# Mutating a nanobody against a hemerythrin family protein

The target, a hemerythrin family protein from Acidobacteriota: MPMAPWSSQFETGLELIDAQHRMLFDLLNELDAAVAEGSSAQKVEEGLARVARQSIRHFQSEETHMKALAYPARVRHAEEHHHLILQVRSIQYLQAKGEPVTAEVTEFLTDWFDHHIREADMDYVAYAKVLPQMP

The starting nanobody: QVQLQESGGGLVQAGGSLRLSCAASGSLSSRYSVGWYRQAPGKLRELVAAILLRRLILYADSVKGRFTISRDNAKNTVYLQMNSLKAEDTAVYYCNAEYVSRRDYSLYWGQGTQVTVSS

This is the structural model for those sequences.
């Protein structure tokens, strides 16, 4: 069973955002499998790098959209994004110095995205859905 | 629900030492990631030191060998020992604590403590 199974409770209804969330979960599951199988440090590093890049791309999509909407809580939402990226960069740095990436890391990332999507992302999308009445 | 309060900042001459403390009002289990960040005037907040995922210790390159982060879970306190201070270490220093699990997420920041290093 994958560590981060996709569920309808993650669906926001915004096509781009949902596609990006699905890709993140796919990458997280690939990283978790590589860690669980005892894959090479290079393979694990590449998997973590893919998660990092997709996270940055996804957060940028959300922040651009929240700014366009003048979403009131956009600064607080972006603070969560920034802090996760700092943590992922820190983990990548430690791995480059020889600290192995373990299942604790993949569990952290999965729990973070599970919670962030169900809470912060759903809040912003709910705001977006009641706002636009452009002809 | 955790409140964080930093202390131990102040004015110090270059080459001097300070020890910052971050006292938590609630229990900080070993599952909290904790860290120290700093913000100089006109700059973005940056990482100084962190204890991630119980045991992964990270330092910014600019502070390696001079600063040491530690935690005392029994006292619910995080420390930053700062030695060989330089003028560029002048900033407001913030501690944080982050908890992540399948059911819960928390990110707490302290209000900050000023560190000023004079020549």

The site is a mostly helical surface, with target His83 and Leu86 at one end, Ser90 to Leu94 further along, and Glu104 to His115 alongside. Numbering runs sequentially along each chain, without an antibody scheme. All structures and binding effects here come from computation, not experiment. Each design mutates the template, the best binder so far.

## CDR3 and the histidines

The first design combines R103A and L107G. Binder Arg103 grazes target His115, and Leu107 rests on target His83. The predicted interaction is far weaker than the template's. No reliable pose emerges, and either truncation could be responsible.

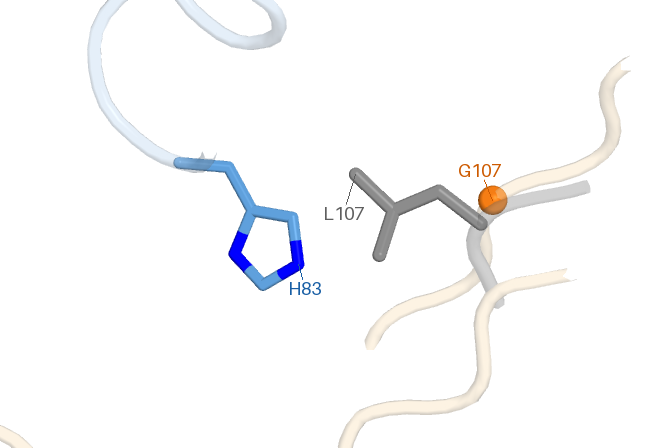
L107G beside target His83, with the old side chain gray, the new one orange and the target blue. In every panel, a dashed line is a polar contact in that particular model; some don't hold up in repeat predictions, and the text doesn't count them.

## CDR2 and the hydrophobic patch

Next come L53F and L58N. Binder Leu53 lies against target Glu104, Val105 and Phe108, and Leu58 against target Ser90 and Tyr93. This design likely ranks far above the template as a binder, and replaces it. Phe53 also reaches target Ile91, Asn58 hydrogen-bonds to target Ser90, and the framework picks up target His82. The ring plausibly fills the hydrophobic patch better while the amide suits the serine, though their contributions cannot be separated.

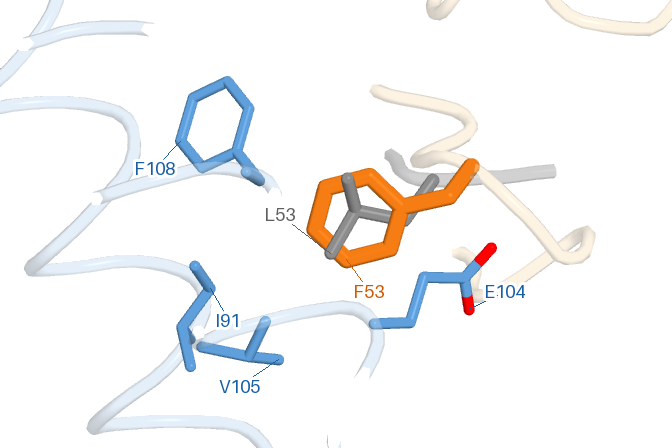
L53F with target Ile91, Glu104, Val105 and Phe108.

F53G removes that ring from target Ile91, Glu104, Val105 and Phe108. Carrying it, the binder is greatly impaired in predicted binding. No dependable pose remains, suggesting that the ring is an anchor.

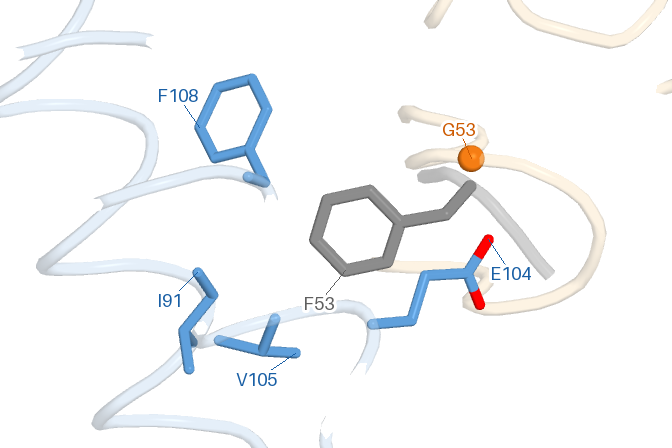
F53G with target Ile91, Glu104, Val105 and Phe108.

## Around His83, Tyr93 and Glu99

N96Q lengthens a CDR3 amide that hydrogen-bonds to target His83. The mutation is predicted to be strongly affinity-reducing. Gln96 keeps the bond and adds packing, but binder Ser101 loses its backbone bond to target His115. The extra length may displace the loop.

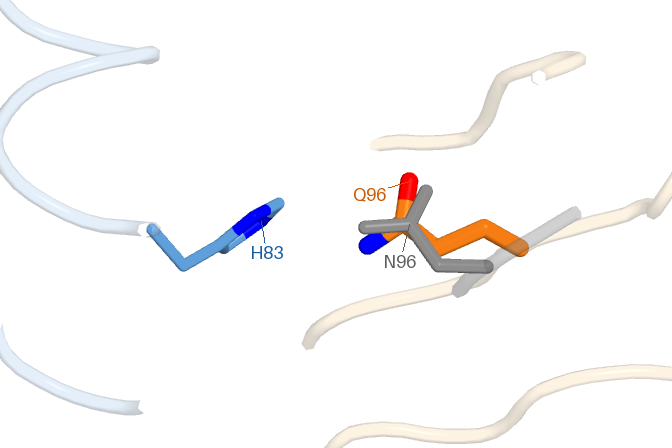
N96Q beside target His83.

Y59S shrinks a CDR2 residue that only brushes target Tyr93. The modelled interaction loses strength against the template. Ser59 brushes it too, but binder Arg54 loses a salt bridge to target Glu104, and the Ser101 bond goes. The tyrosine may support the binder's shape.

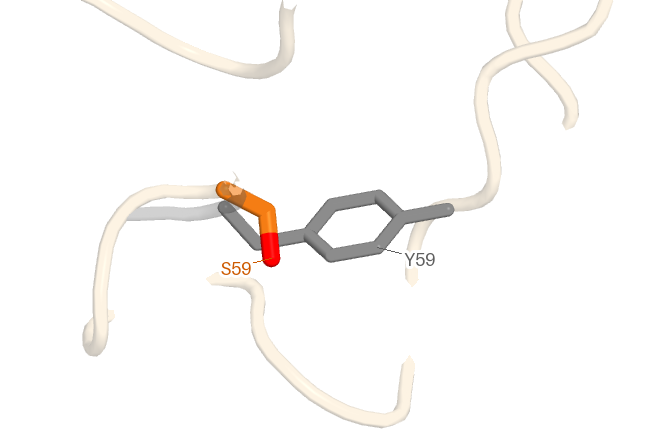
Y59S, with no target residue near enough to draw.

L56I alters a CDR2 leucine lying on target Glu99. This binder likely ranks far below the template. Ile56 touches target Leu94 instead. Branching nearer the backbone may suit the loop poorly, although the contacts hardly explain so large an effect.

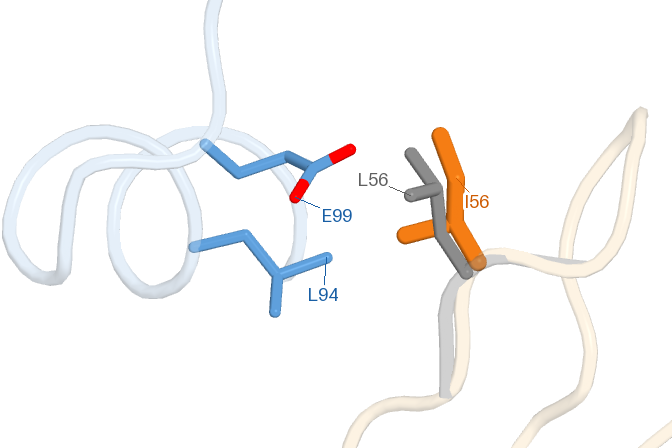
L56I with target Leu94 and Glu99.

E98Y replaces a CDR3 glutamate hydrogen-bonded to target Gln87. Predicted binding is impaired relative to the template. Tyr98 keeps that bond and adds packing on target His83, Gln87 and Phe108, but binder Leu44 and Arg45 leave target His82. Local gains can evidently come with losses elsewhere.

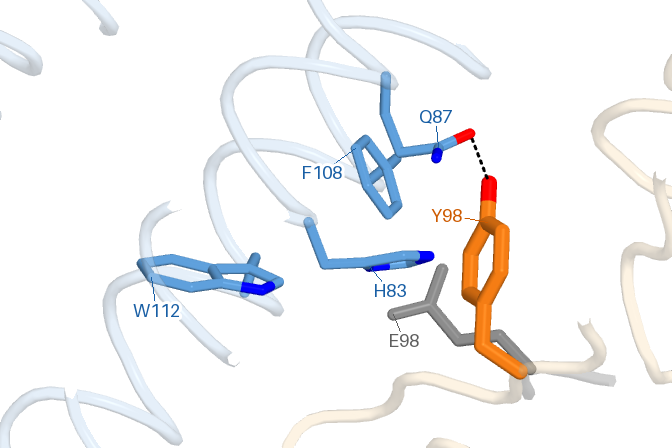
E98Y with target His83, Gln87, Phe108 and Trp112.

## The polar contacts of CDR2

R54K and N58G change binder Arg54, salt-bridged to target Glu104, and Asn58, which bonds to target Ser90 and touches Leu94. The pair is computed to be strongly affinity-reducing. Lys54 finds no lasting partner, Gly58 merely skims the serine, and framework contacts with target His82 and Leu86 vanish. Either lost polar link could matter.

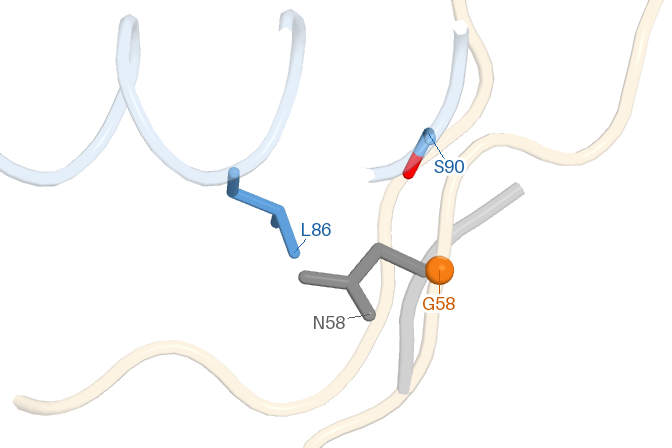
N58G with target Leu86 and Ser90, the old binder superposed on the new pose.

N58G now joins Y105D, removing the amide at target Ser90 and a CDR3 ring lying on target Trp112 and His115. The predicted interaction weakens greatly against the template. No credible pose is found. Aspartate is probably a poor substitute on an aromatic surface, but the glycine confounds that reading.

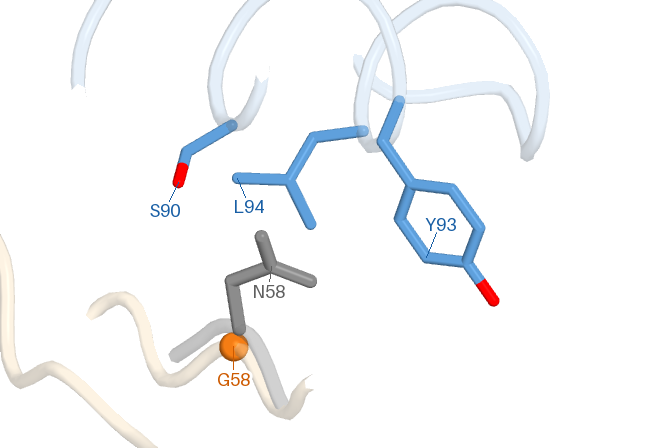
N58G with target Ser90, Tyr93 and Leu94, the variant superposed on the earlier pose.

## CDR3 between His83 and Trp112

L107Q puts an amide where binder Leu107 meets target His83. This design likely ranks alongside the template, which stays. Gln107 only grazes target His83 and Trp112, while binder Tyr37, Glu98 and Arg103 gain hydrogen bonds that may compensate.

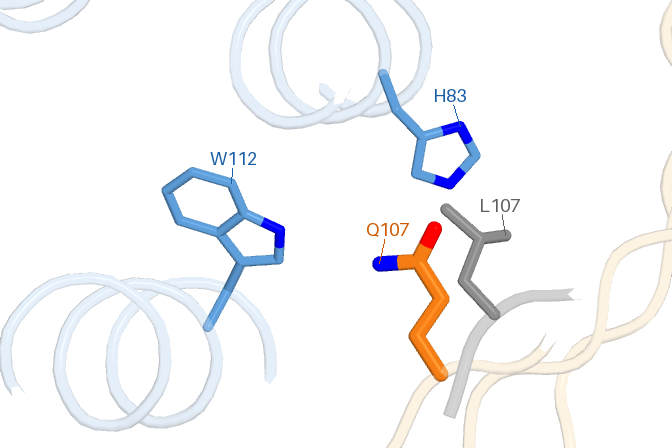
L107Q with target His83 and Trp112.

E98W replaces the glutamate bonded to target Gln87 with an indole. Predicted binding is essentially unchanged, and the template stays. Trp98 hydrogen-bonds to target His83 and lies against it, Gln87 and Phe108. The framework leaves target His82, as with tyrosine, so the contacts do not clearly explain why tryptophan fares better.

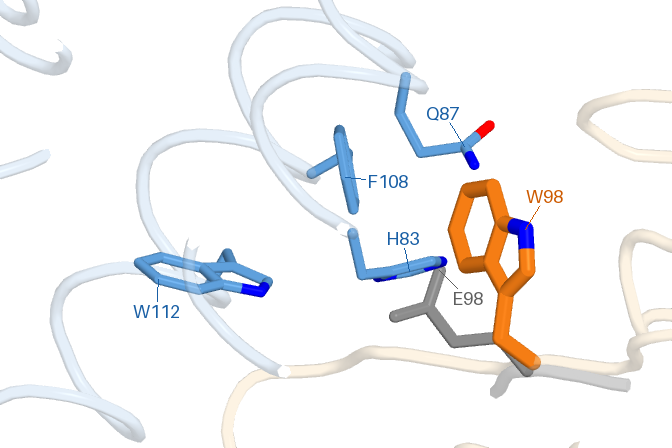
E98W with target His83, Gln87, Phe108 and Trp112.

N96R and Y105F alter binder Asn96, bonded to target His83, and Tyr105, which covers target Trp112 and His115. The pair is classed as affinity-reducing in the predictions. The pose shifts: Arg96 still bonds to the histidine, but Phe105 loses target Trp112. Arginine's bulk or the missing hydroxyl could be the cause.

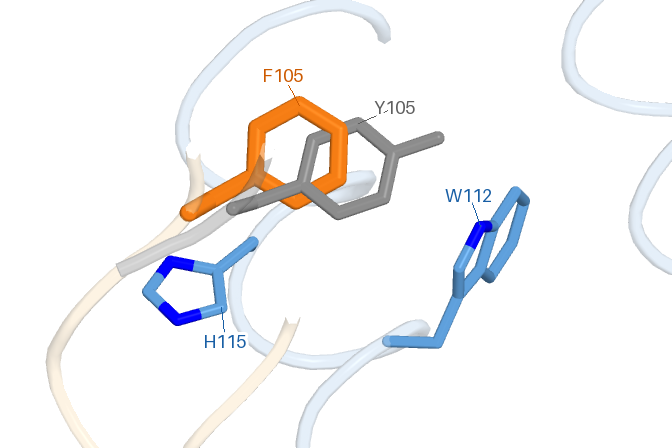
Y105F with target Trp112 and His115.

## CDR2 over Ser90 and Ile91

L52F and Y59F change binder Leu52, lightly touching target Ser90, Ile91 and Leu94, and Tyr59, at the edge of target Tyr93. The modelled interaction is far weaker than the template's. Phe52 presses on target Gln87 and Ser90, Phe59 has no stable contact, and the Ser101 bond disappears. Crowding at 52 is one possible cause.

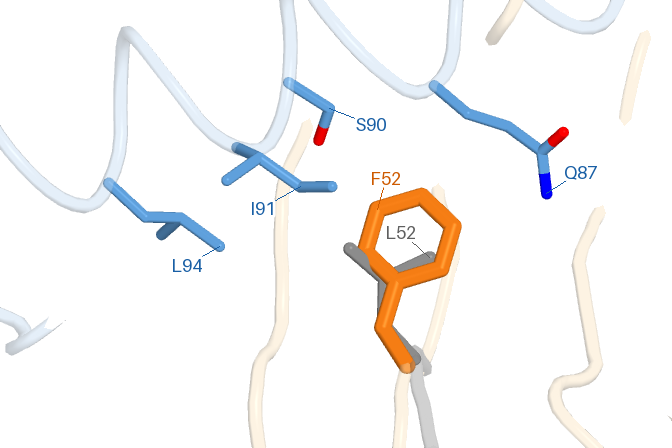
L52F with target Gln87, Ser90, Ile91 and Leu94.

L52V alone shortens that leucine near target Ser90, Ile91 and Leu94. The binder likely ranks far below the template. It has no trustworthy pose, suggesting that leucine's shape supports CDR2 despite its slight contact.

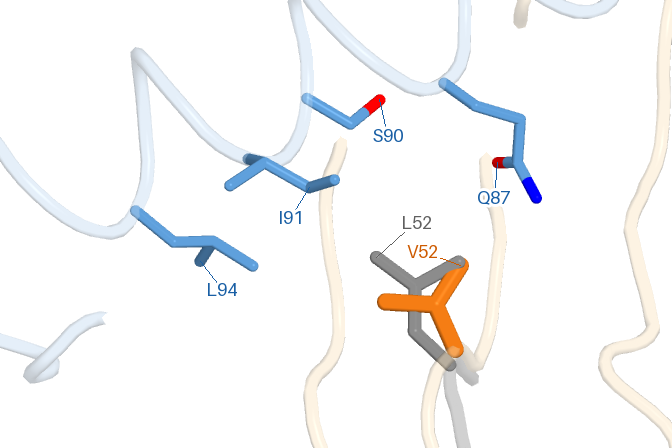
L52V with target Gln87, Ser90, Ile91 and Leu94.

F53I and Y59W replace the ring on target Ile91, Glu104, Val105 and Phe108, and the tyrosine near target Tyr93. Predicted binding is greatly impaired relative to the template. No convincing pose forms; isoleucine may underfill the patch, or tryptophan may crowd its neighbors.

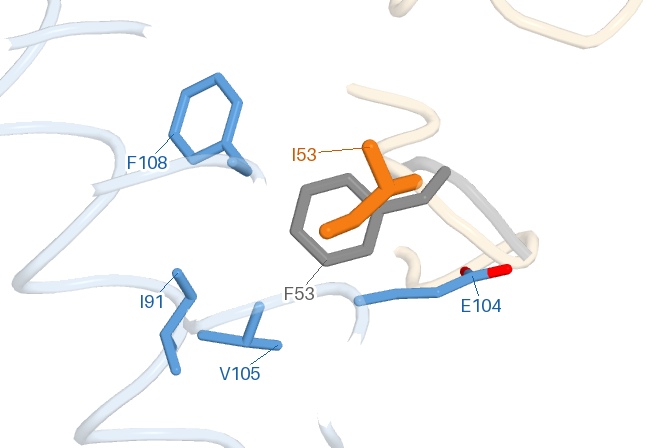
F53I with target Ile91, Glu104, Val105 and Phe108.

## The His115 edge and the Phe108 patch

D104E lengthens binder Asp104, a CDR3 residue just touching target His115. It is predicted to be affinity-enhancing and becomes the template. The glutamate's contact is equally faint, so the contacts leave the gain unexplained.

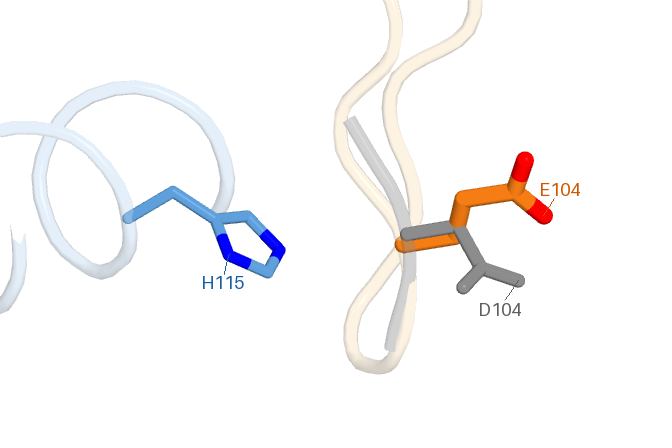
Binder D104E beside target His115.

L52I and F53S change the leucine near target Ser90, Ile91 and Leu94, and the ring on target Glu104, Val105 and Phe108. The computed interaction is far weaker than the new template's. No reliable pose results, consistent with the earlier separate losses at both positions.

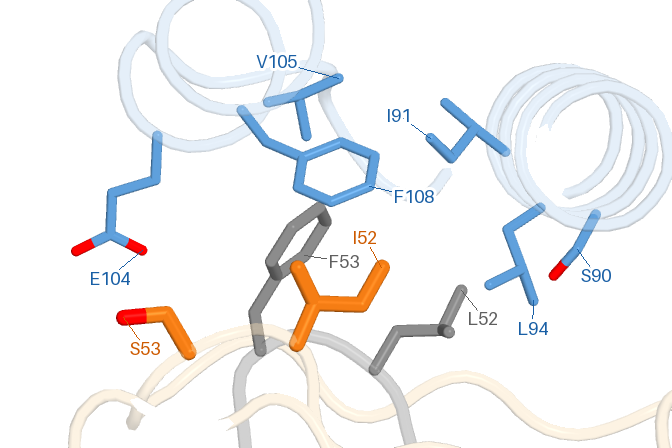
L52I and F53S with target Ser90, Ile91, Leu94, Glu104, Val105 and Phe108.

## What the target favors

The best design carries L53F, L58N and D104E. It has a confidently modelled interface and is predicted to bind far better than the start.

Its sequence: QVQLQESGGGLVQAGGSLRLSCAASGSLSSRYSVGWYRQAPGKLRELVAAILFRRLINYADSVKGRFTISRDNAKNTVYLQMNSLKAEDTAVYYCNAEYVSRREYSLYWGQGTQVTVSS

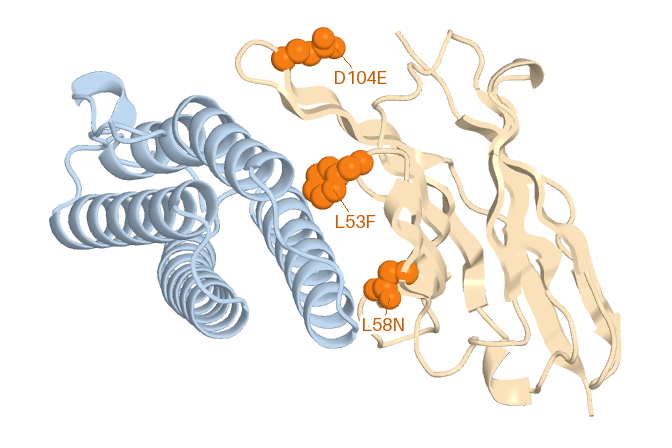
The final complex, target pale blue and binder pale orange, with mutated side chains as orange spheres.

In CDR2, the predictions favor phenylalanine at 53 on target Val105 and Phe108, together with asparagine at 58 bonding to target Ser90. They favor keeping leucines at 52 and 56 and tyrosine at 59. Binder Arg55 supplies a salt bridge to target Glu104, though it is never varied.

In CDR3, they favor a short amide at 96 for target His83 and glutamate over aspartate at 104. Binder Val100 and Tyr105 cover the target's aromatic surface around Trp112, although neither is tested alone. Position 98 accepts glutamate or tryptophan, and 107 leucine or glutamine. Framework residues complete the interface at target His82, His83, Leu86 and Tyr93.

The predictions argue against stripping the ring from 53, putting beta-branched residues at 52 or 56, lengthening 96, or placing serine at 59 or tyrosine at 98. Extra local packing is no guarantee of stronger predicted binding, and lightly touching residues can matter greatly.